User: The target is a GIY-YIG domain-containing protein from Archaeoglobales.

Target sequence: MVKGRSYILVLKLDRESIVEVGALGKIVFKPGYYLYVGSAKVGVSRICRHFRREKKLKWHIDYLSVVAEPLHAYLFHREECDVAAMLAERFECIPRFGCSDCLCRSHLFYSAKLPTFHAPILRPEDCR

Starting nanobody, numbered sequentially: QVQLVESGGGSVQAGGSLRLSCAASGTTLSKDIIGWFRQAPGKEREGVAALIGSSGITYYADSVKGRFTVSLDNAKNTVYLQMNSLKPEDTALYYCAAVDARRYVPIIPEGFDYWGQGTQVTVSA

Backbone model:
């Protein structure tokens, strides 16, 4: 199994949708690609959880992943907030998403086109 | 029983304005998600605007951004669509729709449970 400190989960949303995201309330999501930054420190099992359709709604990303299809994840040796800062330079963000444990503005970003990164990829089939 | 009644449609020249109204009974719009949809002849019904009744957060289709404004009057239980700078391409039958607020509502006709009868908007060149 490939290991890292953090990951970027890529999700695809096909239709404009209103989604309730826990305490953040209802948010309008436009179609396209979403980039979620999380911790890989406890191993890839946490990433693989995102590829399951049936799961409890624990984190902000769980609410979005009900309607947006998780495609794959990129693994990084960088800290979670460093990866979020990197994304913030290139992509618009969904404010306060997934960042209750840090001072980042957001851990969720938007792209109209499918982004790629030079990093190891974890795909759903790698979780079986 | 939920009823939605649209009004305010009509004919106008390009560049003009119209304000559509949708009065609701049997539901409280401030607890709903409200959509405005339109259907031109030979085309599929499409979402043009939406409003989250409890928060006032709005959505607009790209084709109407900056020209259309949705608003809600809680006291009258009525939602409005202010349509400015109208174009011939805006000619359509306009529908008000609503659904109980839930965790997931796609902004397409299938995401909404209650519908009005529609009001015609015609924009001449």

Advisor: All structures and binding effects here come from computation, not measurement.

User: The first step swaps the binder's Tyr104 to Ser in CDR3, where the ring rests against target Ser17 and Val67. Does binding improve, weaken or hold?

Advisor: It likely weakens, and no reliable binding pose emerges. In this design, serine may be unable to make up for the lost ring. The starting nanobody remains the template.

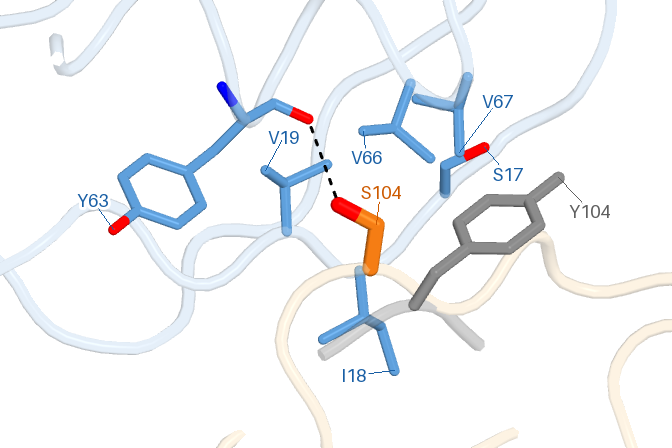
Tyr104 to Ser near target Ser17 and Val67, with the old side chain gray, the new one orange and target residues blue. In every panel, a dashed line is a polar contact in that particular model; only those that persist from model to model count as bonds in the text.

User: CDR3's Ile107 contacts target Glu16 and Ile18, with a backbone-to-backbone hydrogen bond to Glu16. Which way does Ile107 to Gln move binding?

Advisor: Sharply downward, in the prediction, with no dependable pose. A polar amide probably suits the greasy Ile18 poorly.

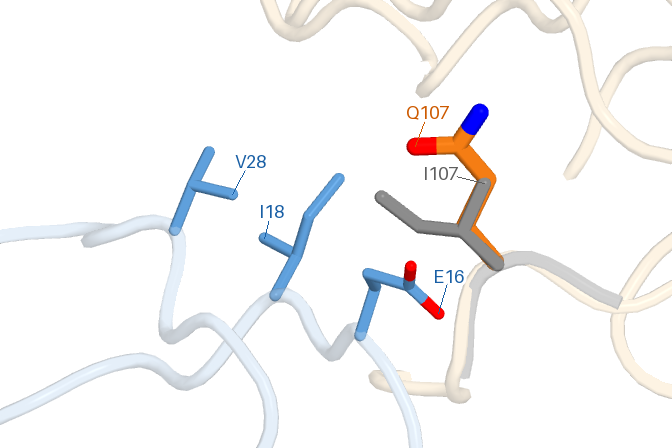
Ile107 to Gln, overlaid on the earlier pose, with target Glu16, Ile18 and Val28.

User: Tyr104 to Ser again, with Gly56 to Asp in CDR2, where the glycine has no steady target contact. Keep or toss?

Advisor: Toss; predicted binding worsens and the placement is uncertain. Aspartate evidently fails to rescue the serine swap.

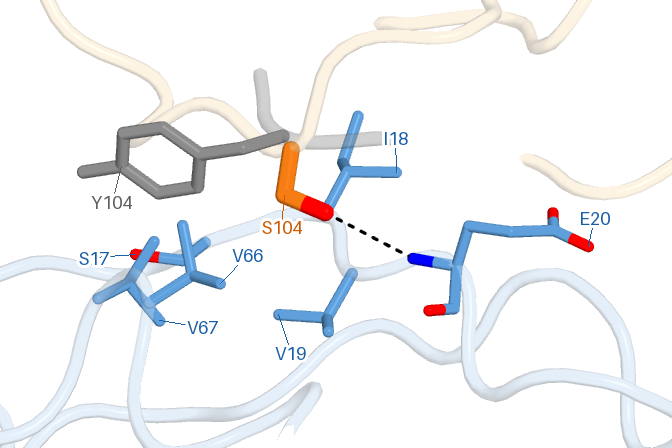
Tyr104 to Ser near target Ser17, Val66 and Val67.

User: Tyr59 to Thr, plus Ala101 to Asn. CDR2's Tyr59 hydrogen-bonds to target Glu16 and lies against it and Val28, while CDR3's Ala101 grazes target Lys26. What is your estimate?

Advisor: Binding likely improves greatly, and this becomes the template. Thr59 preserves the tyrosine's contacts with a smaller side chain. Asn101 and the binder's Arg102 backbone both gain hydrogen bonds to Lys26. A more compact fit or the new bonds could be responsible, since neither swap appears alone.

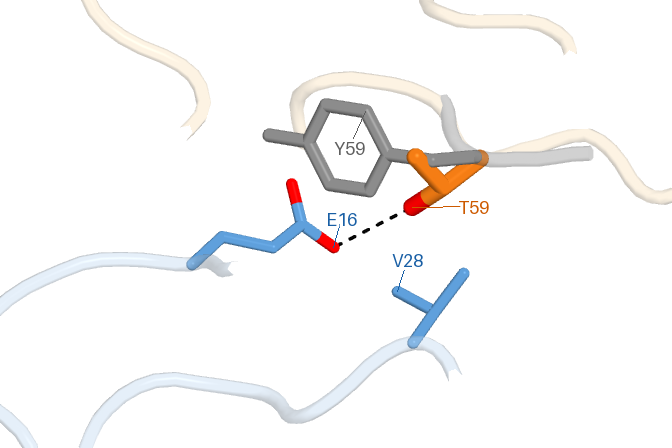
Tyr59 to Thr beside target Glu16 and Val28.

User: Thr59 to Asp and Ile107 to Val alter both binder residues that hydrogen-bond to target Glu16. Which direction does binding take?

Advisor: Downward, as modelled, and the nanobody sits differently. Asp59 touches target Ile18 and forms a salt bridge with Lys26, while Val107 also moves to Lys26, bonding through the backbone. Repulsion between Asp59 and Glu16 may contribute, though the shorter valine could matter too.

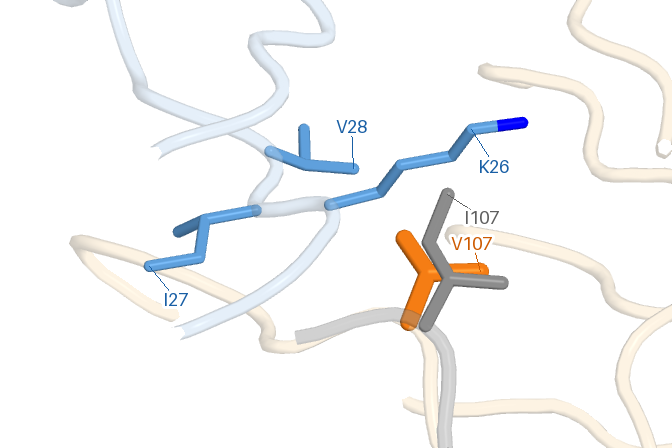
Ile107 to Val with target Lys26, Ile27 and Val28, the old binder overlaid on the new pose.

User: Ile107 to Met, on its own, changes the side chain against target Glu16 and Ile18. Is it one to keep?

Advisor: No; computed binding worsens. The pose shifts, and Met107 holds on to Glu16, backbone bond included, but loses Ile18. Hydrophobicity alone seems insufficient without isoleucine's branched shape.

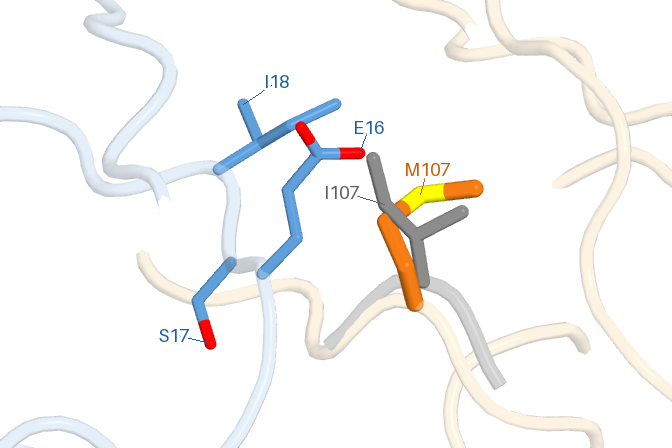
Ile107 to Met with target Glu16, Ser17 and Ile18.

User: Next come Pro106 to Ile and Ile107 to Val. The proline leans on target Arg15, and Ile107 on Glu16 and Ile18. Better, worse or unchanged?

Advisor: Likely far worse, with no convincing pose. Losing proline's rigidity while trimming its neighbor may loosen CDR3, but the two effects cannot be separated.

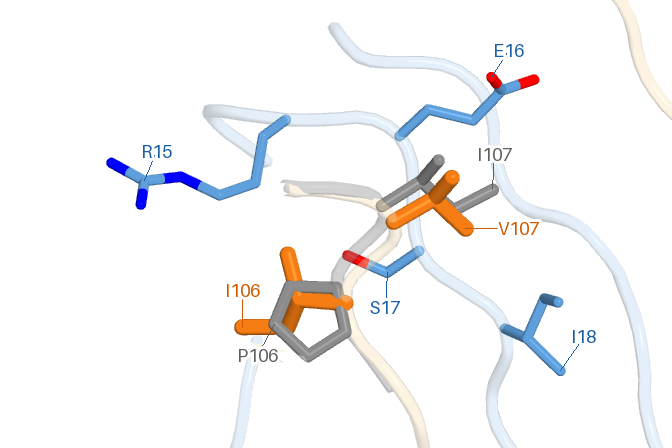
Pro106 to Ile and Ile107 to Val, overlaid on the earlier pose, with target Arg15 to Ile18.

User: Val105 to Tyr, with Pro106 to Lys. The valine's backbone bonds to that of target Ile18, and the proline touches Arg15. Up or down?

Advisor: Steeply down, by prediction, and the binder finds no settled position. A bulky ring could disturb the backbone pairing, and lysine would bring positive charge near Arg15.

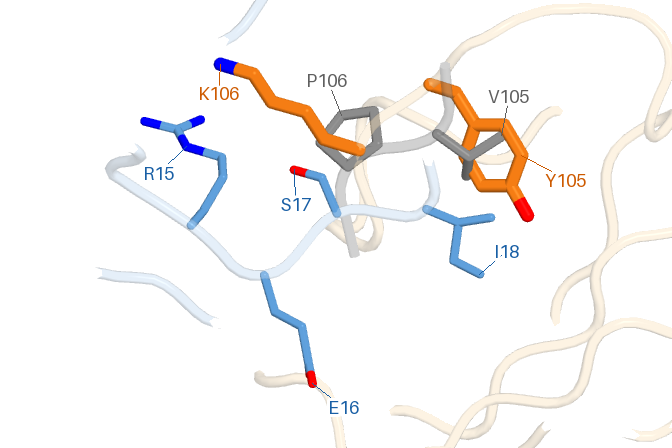
Val105 to Tyr and Pro106 to Lys, overlaid on the earlier pose, with target Arg15 to Ile18.

User: Now Tyr104 to Ser on the template carrying Thr59 and Asn101, where the ring contacts target Ser17, Val19 and Val67. Keep or toss?

Advisor: Keep; predicted binding improves, making this the template. Ser104 hydrogen-bonds to the backbone of target Tyr63 and nestles against Val66. The binder's Arg103 gains a hydrogen bond to Tyr63, and Pro106 meets Val67. In exchange, Asn101 and Arg102 lose their bonds to Lys26, and Arg103 leaves target Leu57.

The smaller residue seems to let CDR3 settle against the target's helix. The same swap hurt the starting design, so its benefit apparently depends on Thr59, Asn101 or both.

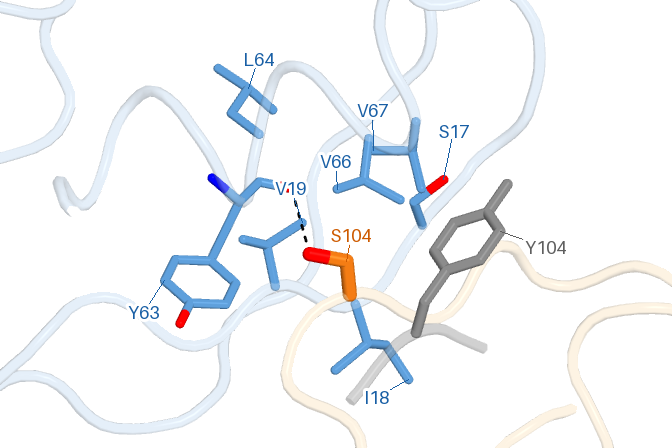
Tyr104 to Ser with target Tyr63, Val66 and Val67.

User: Arg103 to Ala, with Ile108 to Phe. Arg103 touches target Glu20 and Tyr63, bonding to the first through the backbone and also to the second. Ile108 rests on target Arg15. What do you expect?

Advisor: Likely a severe loss of binding, with no trustworthy pose. Alanine probably cannot span Glu20 and Tyr63, though phenylalanine may share the blame.

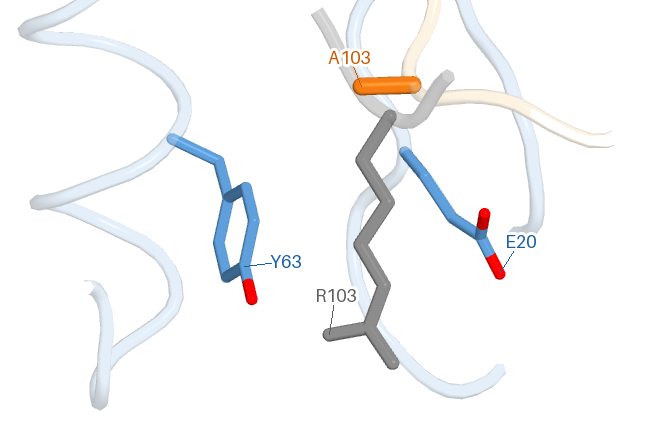
Arg103 to Ala, overlaid on the earlier pose, with target Glu20 and Tyr63.

User: Arg102 to Ser and Ile108 to Tyr replace residues that brush target Lys26 and press on Arg15, respectively. Which way does binding go?

Advisor: Downward, according to the prediction. Ser102 still skims Lys26 and Tyr108 still meets Arg15, so the contacts do not explain the drop.

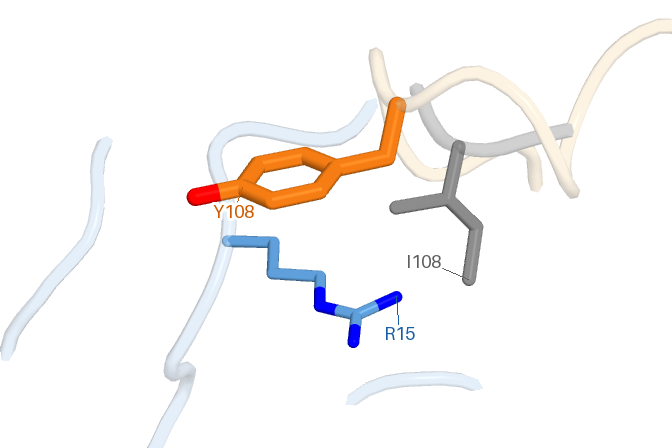
Ile108 to Tyr beside target Arg15.

User: CDR2's Ile52 sits against target Ile18 and Lys26. Ile52 to Glu: keep or toss?

Advisor: Toss; modelled binding worsens greatly, leaving no clear pose. Glutamate might pair with lysine, but placing a charge against Ile18 probably costs more.

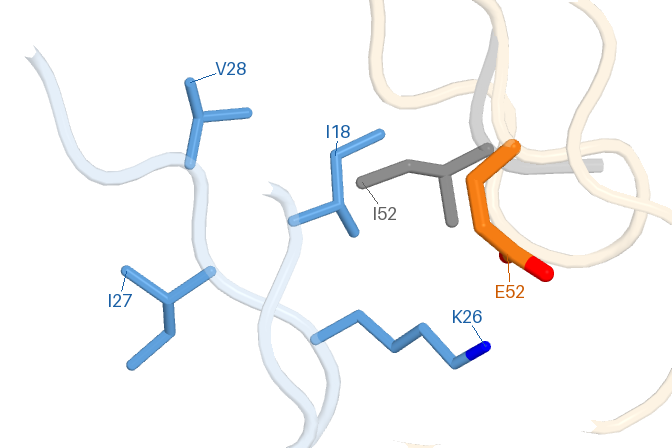
Ile52 to Glu with target Ile18 and Lys26.

User: Thr59 to His, plus Pro106 to Ser. The threonine bonds to target Glu16 and touches Val28, and the proline now lies on Val67. Does binding improve, weaken or hold?

Advisor: It likely weakens. His59 still touches Glu16 and Val28 but lacks the hydrogen bond, and Ser106 only grazes Glu16, Ser17 and Val67. Either loss could matter, and the return of the bonds from Asn101 and Arg102 to Lys26 does not compensate.

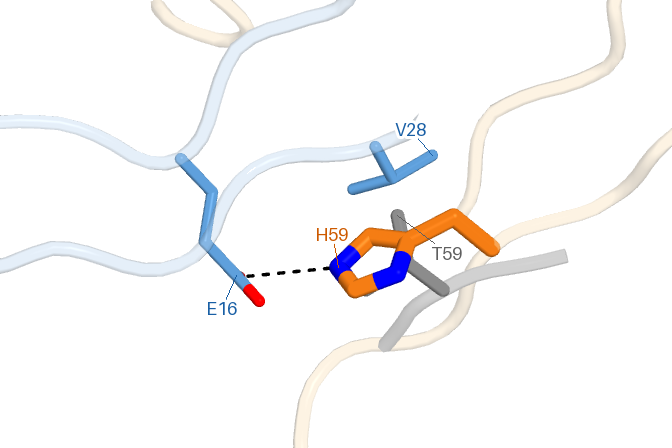
Thr59 to His beside target Glu16 and Val28.

User: Arg103 to Ser, alone, changes the residue spanning target Glu20 and Tyr63. In which direction does binding move?

Advisor: Far downward, as computed. The nanobody adopts another pose, with Ser103 hydrogen-bonding to target Glu92. This suggests that a short side chain cannot anchor the loop at its former site.

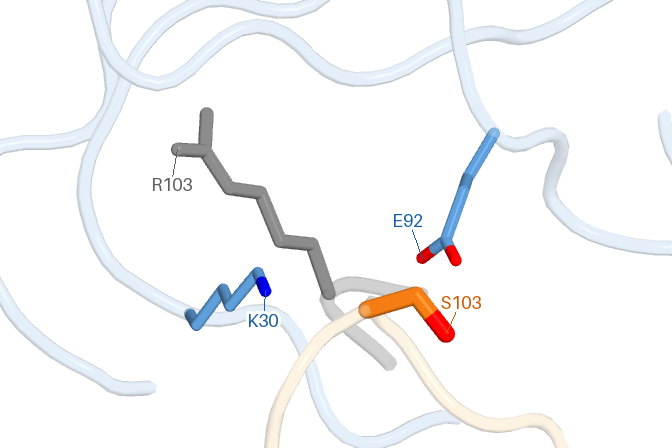
Arg103 to Ser with target Lys30 and Glu92, the old binder overlaid on the new pose.

User: And Arg103 to Lys, at that same contact with Glu20 and Tyr63: keep or toss?

Advisor: Either; predicted binding is about the same, so the template stays. Lys103 retains the backbone bond to Glu20 and lies against both residues, but loses the hydrogen bond to Tyr63. Length and perhaps positive charge appear to matter more than that bond.

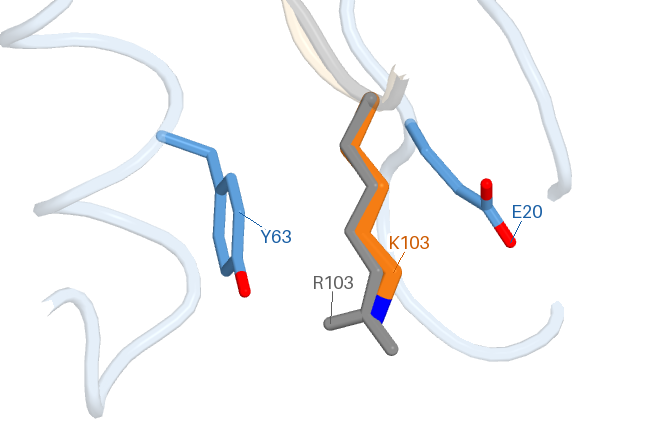
Arg103 to Lys with target Glu20 and Tyr63.

User: Which design comes out best, and what does this target want?

Advisor: The best carries Tyr59 to Thr, Ala101 to Asn and Tyr104 to Ser. It is predicted to bind far better than the start, with moderate confidence in the interface.

Its sequence: QVQLVESGGGSVQAGGSLRLSCAASGTTLSKDIIGWFRQAPGKEREGVAALIGSSGITTYADSVKGRFTVSLDNAKNTVYLQMNSLKPEDTALYYCAAVDNRRSVPIIPEGFDYWGQGTQVTVSA

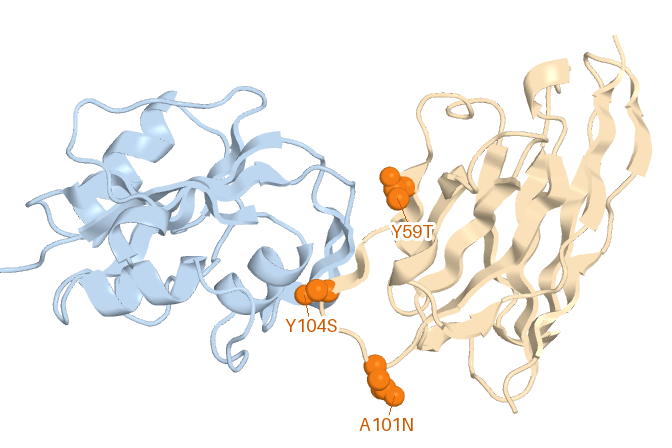
The final complex, with the target pale blue, the binder pale orange and the changed side chains as orange spheres.

The predictions favor a CDR3 whose backbone at 103, 105 and 107 pairs with target Glu20, Ile18 and Glu16. They favor a long, positive side chain at 103, isoleucine at 107, and hydrophobic cover over target Ile18 and Lys26 from binder Ile52, alongside the untested Ile33. With Thr59 bonding to Glu16 and Asn101 in place, a small serine at 104 suits the helix around target Tyr63.

They disfavor a short residue at 103, a negative charge at 52, and glutamine or methionine at 107. Val105, Pro106 and Ile108 look best left alone, though they were changed only in paired swaps. Extra polar bonds to Lys26 do not by themselves ensure better predicted binding.